User: The target is a secreted protein from Pseudomonas: MKTNKTLLASLAFATLCTSVTAQAGPAVTVTFKNLGSEVAEYKPVTRNEISARLNAKSPINSAVPPGGSDTYSMQSTLSPDTSYASVRYVMGSKICVFSTTFIKLPGAGGAKVPKWNRTANSEGGAVCAATSRATNLSTYAWAAEFTMK

The starting minibinder is: GEEEEEEDFNGMRKFFQENPEKVELLRGLLKAAGLTFILQLIFGDGVQFFVIFKFLSDEEIEEAKKEMAAQVPSDKSEEFASLFDELIKVVKQ

The two are predicted to dock like this:
């Protein structure tokens, strides 16, 4: 009595759940620069950082040597009106947590207003800095530079 | 660091669990205003709302809140603003 119909019904429900319409937001190109004297390791740990890794469109190096850099792209698939990157680098006890975001916020007259932001959070004696810049005003793609020493 | 970030997001989840009437009212007001994108950010899984709004300036948040409140029925505008402030307080703590 336990038949393939149960399996098909489960598959159909899973397919319906995965058919929710989602659209990508703009891509962000991240450049991480290791300005320190030790290897910096890319180590996502929080939900934000793991989600950002799953949205990566290109490989992310697990290690960046002193004086080196790594460049990669991330693109969220929730909505065309938002995207972000959230990344963590560890150098011994030093930790840098970086984020950069894009969102279209509600504005006057029902207009949507594009906003870009970036942050750097330093722990363990790290010196972390972030900058960002829109690179395509038609698509809202942008670039961020994250530095660590 | 890592534990603090998890505690901050858990604060948003805890607010939802402890305040079901406020959550339902906020959901309804966002739907009535046609703010589908904001609704999805908050009530999808909340991670992107948390990430984005944690790092917006107080001025940017206030501007967005005023514009959203203007799209809510006028007799509910102050109630919306108060509920949104409570959510932001949890996100920013």

Expert: All structures here, and every verdict on whether a mutation strengthens or weakens binding, are computed rather than measured.

User: Suppose binder asparagine 10, which has no stable target contact, is changed to aspartate. What happens to binding?

Expert: It is predicted to improve, and this mutant becomes the baseline. Asp10, in the first helix, makes no stable contact either, but binder Asp8 now rests against target Thr46. The benefit may be indirect.

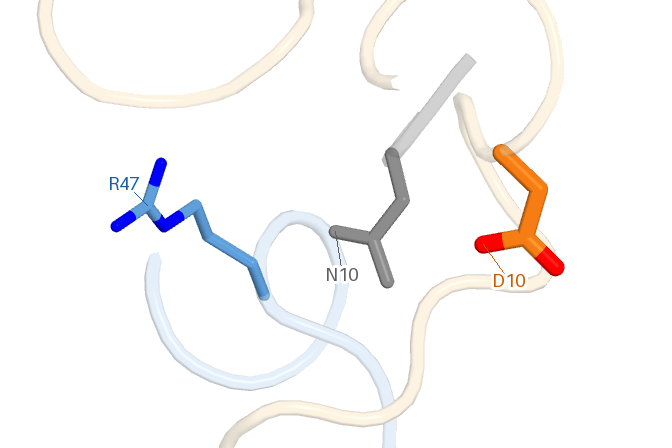
Asparagine 10 to aspartate near target Arg47, with the old side chain gray, the new one orange and the target blue. These views use one predicted model apiece and draw its polar contacts as dashes; the description keeps to bonds found in a majority of the models.

User: Binder Glu4 lies in a loop with no lasting target contact. Up, down or flat: binding after glutamate 4 to tyrosine?

Expert: Down, by prediction. Tyr4 finds no partner, and binder Asp8 loses its contact with target Thr46 and its hydrogen bond to Asn48, suggesting that the neighboring segment is disturbed.

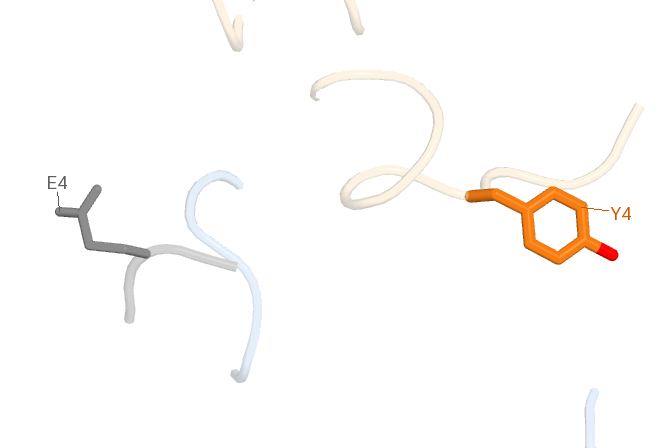
Glutamate 4 to tyrosine, with the old binder overlaid on the new pose and no target residue close enough to draw.

User: Binder Phe37, in the third helix, lies against target Ser79, Asp81, Thr82 and Ile103. Does phenylalanine 37 to proline gain affinity?

Expert: No, predicted affinity falls sharply, and no reliable binding pose emerges. Proline probably both removes a broad contact surface and strains the helix.

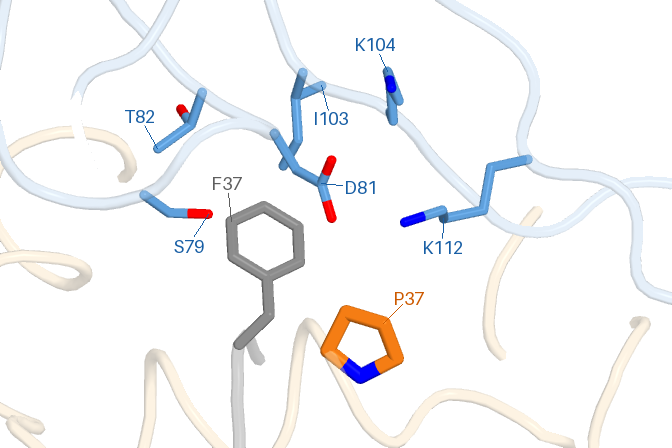
Phenylalanine 37 to proline beside target Ser79, Asp81, Thr82 and Ile103.

User: Binder Met68, in the fifth helix, touches target Pro106. Is methionine 68 to valine a gain or a loss?

Expert: A large predicted loss, leaving the binder's placement uncertain. Valine may be too short to reach the proline ring, and its branching suits helices less well.

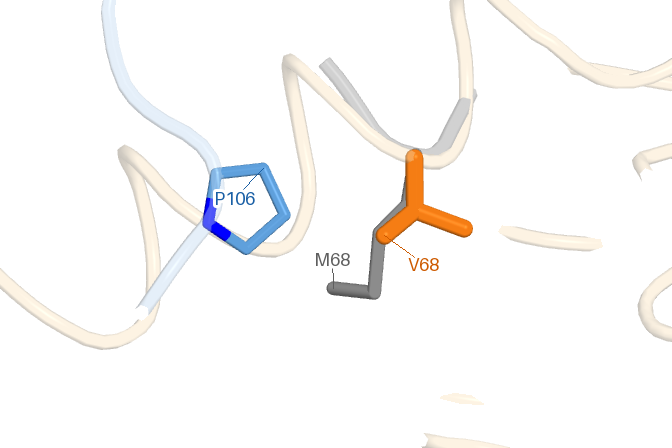
Methionine 68 to valine beside target Pro106.

User: Binder Gln48, in the fourth helix, meets target Leu78 and Tyr84. What would glutamine 48 to phenylalanine do?

Expert: Binding is expected to weaken. The ring keeps both neighbors and adds target Ser76 and Thr82, while binder Val51 reaches target Tyr84. Despite the extra contact, this hydroxyl-rich patch may prefer a side chain that can hydrogen-bond.

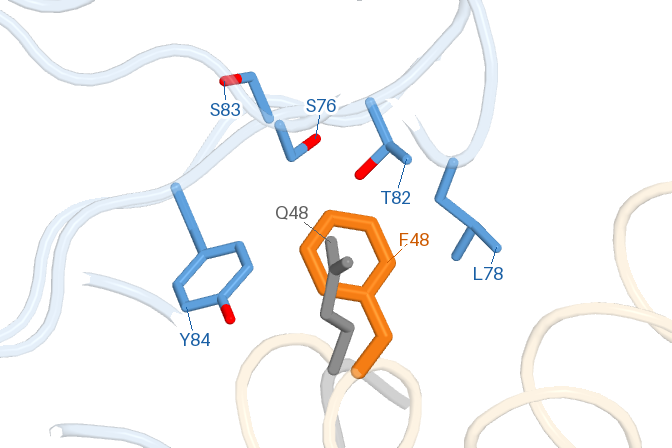
Glutamine 48 to phenylalanine among target Ser76, Leu78, Thr82 and Tyr84.

User: Binder Leu56 sits in a loop against target Leu105. Is binding up, down or flat after leucine 56 to tryptophan?

Expert: Far down in the prediction, with no dependable pose. The bulky ring probably cannot fit where the two leucines meet.

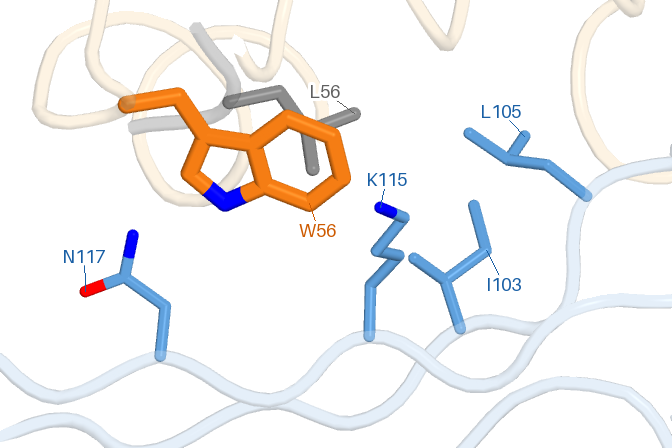
Leucine 56 to tryptophan near target Ile103, Leu105, Lys115 and Asn117.

User: Binder Asp8, in the first helix, rests on target Thr46 and hydrogen-bonds to it and Asn48. Does aspartate 8 to histidine raise affinity?

Expert: No, it lowers computed affinity. His8 still touches target Thr46 but forms neither hydrogen bond. That loss seems to outweigh any relief from binder Arg13 no longer sitting near the like-charged target Arg47.

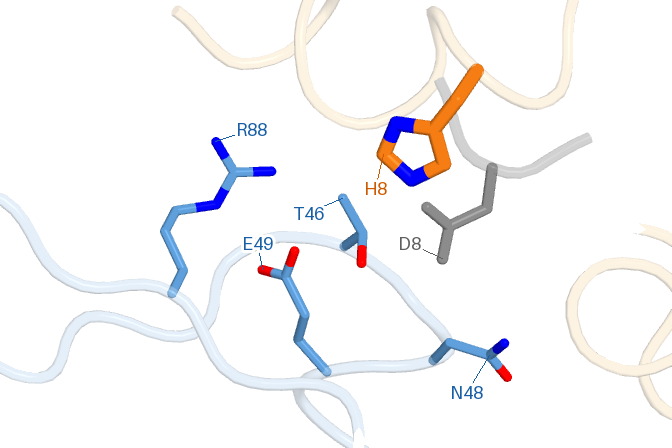
Aspartate 8 to histidine near target Thr46, Asn48, Glu49 and Arg88.

User: Binder Glu7 is a loop residue without a steady target partner. Gain or loss for glutamate 7 to phenylalanine?

Expert: A predicted loss. Phe7 has no steady partner either, so the contacts do not explain it.

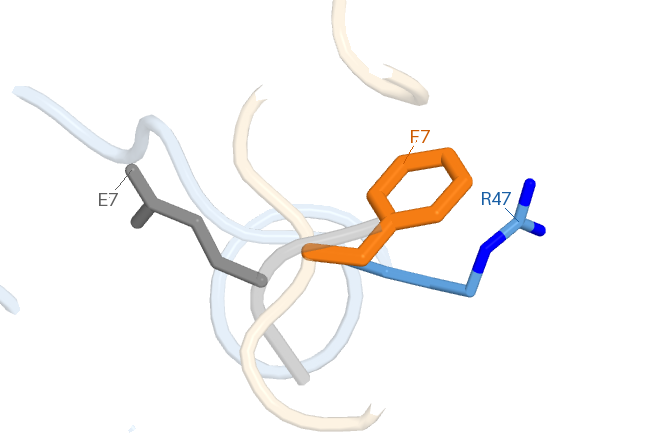
Glutamate 7 to phenylalanine near target Arg47, with the old binder overlaid on the new pose.

User: Binder Glu60, in the fifth helix, lies against target Lys115 and forms a salt bridge with it. Suppose the mutation is glutamate 60 to lysine?

Expert: Modelled binding weakens greatly, and the pose becomes uncertain. Reversing the charge likely turns attraction into repulsion.

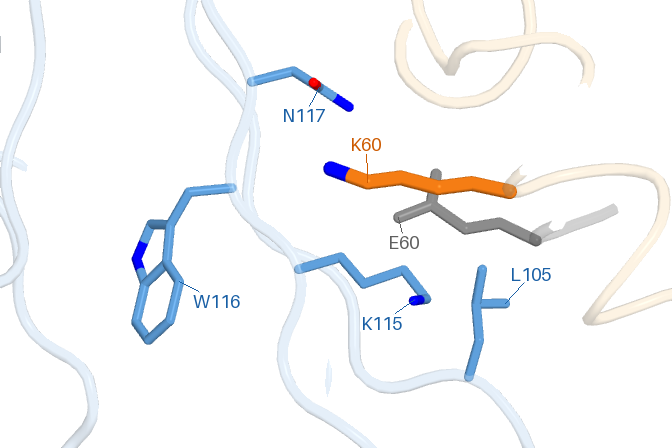
Glutamate 60 to lysine near target Leu105 and Lys115.

User: Binder Ile38, in the third helix, has no persistent target contact in the baseline. Up, down or flat after isoleucine 38 to glycine?

Expert: Predicted binding goes steeply down, and the binder cannot be placed reliably. Glycine is flexible and lacks a side chain, so it may loosen the helix and the binder's own packing.

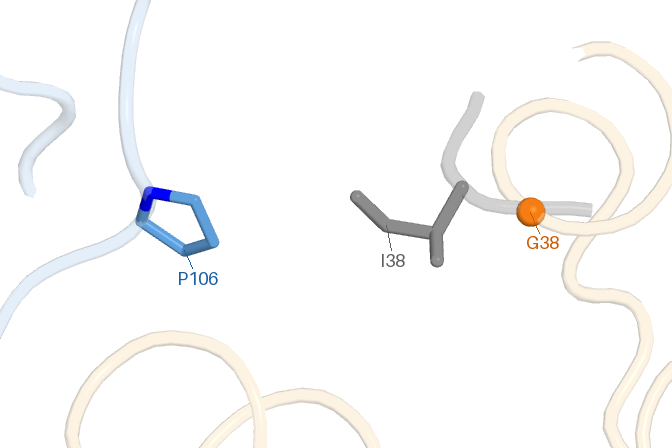
Isoleucine 38 to glycine near target Pro106.

User: Back at binder Glu7, with no stable target contact, is glutamate 7 to lysine a gain-of-affinity mutation?

Expert: No, predicted affinity drops, without a trustworthy pose. Since phenylalanine also fares worse, the negative charge itself may be useful.

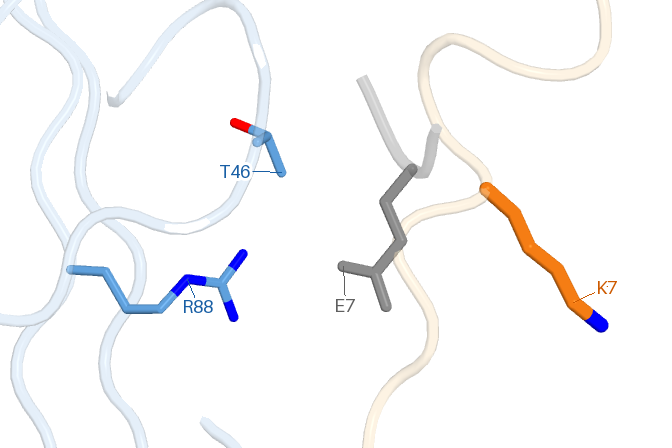
Glutamate 7 to lysine near target Thr46 and Arg88, with the mutant overlaid on the earlier pose.

User: Binder Ile52, in the fourth helix, presses against target Thr101 and Ile103. Is isoleucine 52 to tryptophan a gain or a loss?

Expert: A heavy computed loss, with no convincing arrangement of the complex. The helix probably lies too close to this target strand to admit tryptophan.

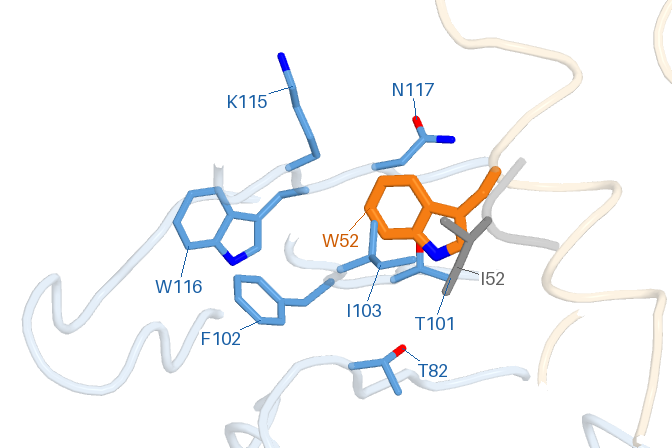
Isoleucine 52 to tryptophan near target Thr101, Phe102 and Ile103.

User: Binder Glu60 pairs with target Lys115. What happens with glutamate 60 to glutamine?

Expert: Binding is predicted to weaken, though less than with lysine, and the pose is again uncertain. Glutamine keeps the size but not the charge, which points to the salt bridge mattering.

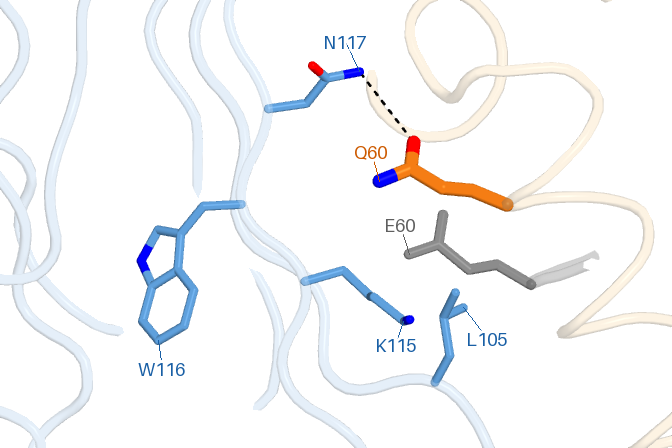
Glutamate 60 to glutamine near target Leu105 and Lys115.

User: Binder Leu41, in the third helix, only grazes target Leu78, Thr82 and Ile103. Up, down or flat after leucine 41 to valine?

Expert: Down, as modelled. Val41 settles against target Thr82, but binder Phe37 loses contact with target Ser79. The shorter side chain may change how this helix sits.

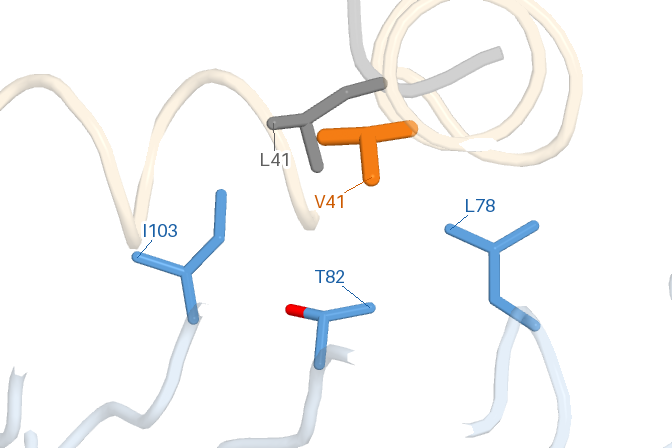
Leucine 41 to valine near target Leu78, Thr82 and Ile103.

User: Binder Leu56 contacts target Leu105. Does leucine 56 to aspartate improve affinity?

Expert: No, expected affinity drops greatly, and no clear pose emerges. A charge likely suits this greasy contact poorly. Together with tryptophan, this suggests a need for a medium-sized hydrophobic residue.

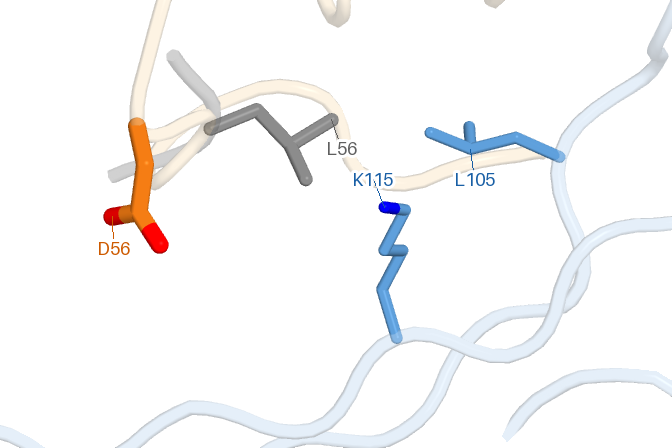
Leucine 56 to aspartate near target Leu105 and Lys115, with the mutant overlaid on the earlier pose.

User: Binder Phe55, in the fourth helix, leans on target Thr119. Gain or loss for phenylalanine 55 to asparagine?

Expert: A large predicted gain, and this mutant, still carrying Asp10, becomes the baseline. Asn55 hydrogen-bonds to target Ser99 and nestles against Thr101 and Asn117. The binder shifts, bringing its Val51 onto target Tyr84. Binder Asp8 loses its packing with target Thr46 and its bond to Asn48, and binder Phe53 leaves target Leu105. A small amide seems to match this polar patch well enough to outweigh those losses.

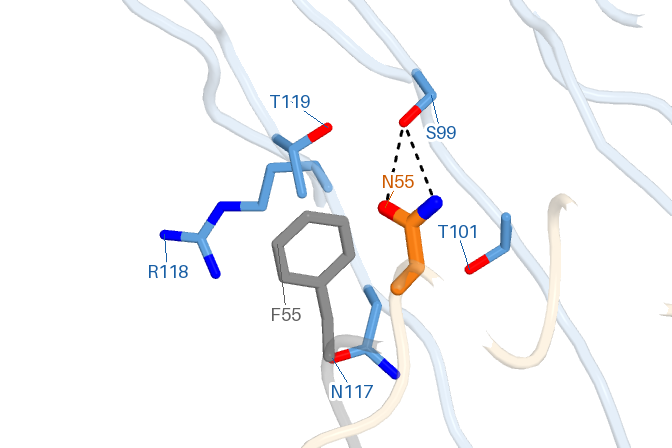
Phenylalanine 55 to asparagine among target Ser99, Thr101, Asn117 and Thr119.

User: In this baseline, binder Glu60 still bridges to target Lys115. Suppose glutamate 60 to methionine is introduced?

Expert: Predicted binding weakens greatly. Met60 touches target Lys115 without a salt bridge, and binder Asn55 loses contact with target Thr101. All three replacements suggest that this position needs its negative charge.

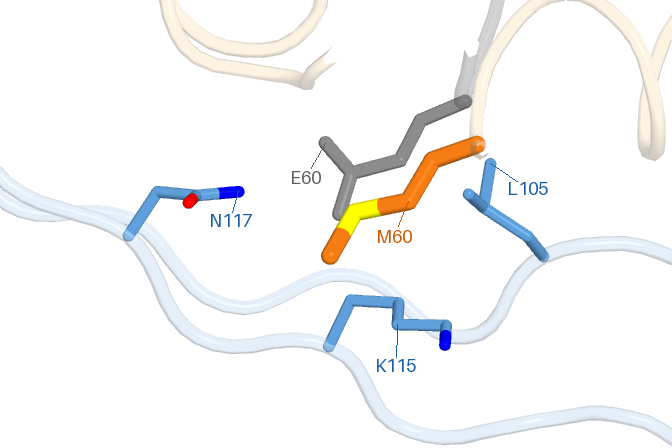
Glutamate 60 to methionine near target Leu105, Lys115 and Asn117.

User: Binder Asn55 bonds to target Ser99 and touches Thr101 and Asn117. Up, down or flat after asparagine 55 to histidine?

Expert: Far down, by prediction. His55 trades those partners for target Thr119, where phenylalanine sat. Binder Asp8 regains its bond to target Asn48 and binder Phe53 meets target Ile103 and Leu105, while binder Gln40 leaves target Leu78. Even a polar ring is apparently too large or wrongly shaped for asparagine's niche.

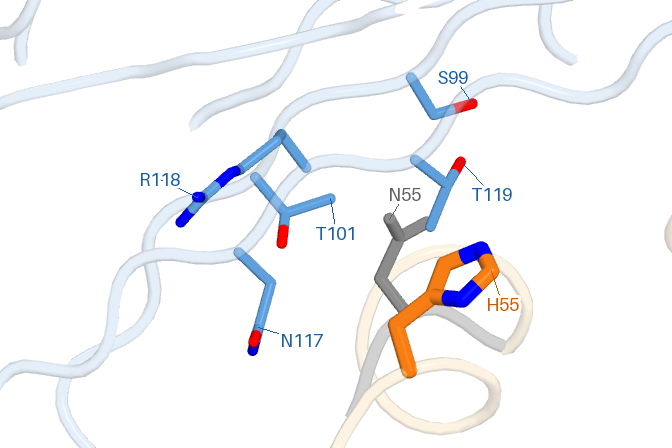
Asparagine 55 to histidine among target Ser99, Thr101, Asn117 and Thr119.

User: Which design comes out best overall?

Expert: The one combining asparagine 10 to aspartate with phenylalanine 55 to asparagine. It is predicted to bind far better than the start, with a confidently modelled interface.

Its sequence is: GEEEEEEDFDGMRKFFQENPEKVELLRGLLKAAGLTFILQLIFGDGVQFFVIFKNLSDEEIEEAKKEMAAQVPSDKSEEFASLFDELIKVVKQ

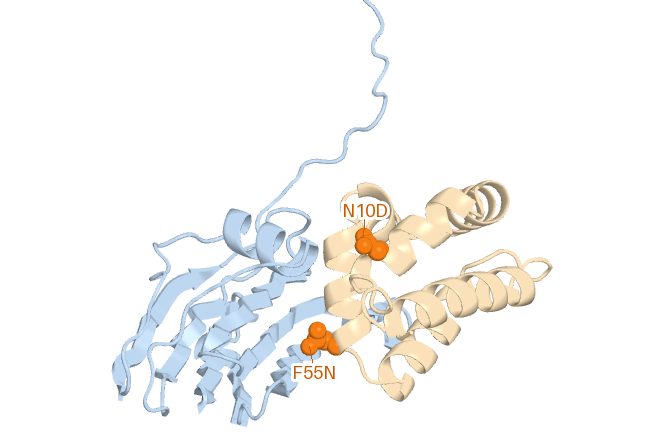
The final complex, with the target pale blue, the binder pale orange and the mutated side chains Asp10 and Asn55 as orange spheres.

User: What does this target want from a binder?

Expert: The predictions favor closely fitted hydrophobic side chains along target Ile103, Leu105 and Pro106: the binder's aromatic Phe37, medium-sized Ile52 and Leu56, and long Met68. Binder Ile38 and Leu41 appear to support that fit.

Around these, they favor matched polar partners. Binder Asn55 offers a small amide to target Ser99, binder Gln48 hydrogen-bonds to target Ser76 and Thr82 in the final model, and binder Glu60 supplies a negative charge for target Lys115. Acidic residues are also favored at binder positions 4, 7, 8 and 10, for less certain reasons, although Glu7 ends up in a salt bridge with target Arg47.

They disfavor rings at binder positions 48 and 55, tryptophan at 52 or 56, aspartate at 56, valine at 41 or 68, proline at 37, glycine at 38, and removing the negative charge at 60.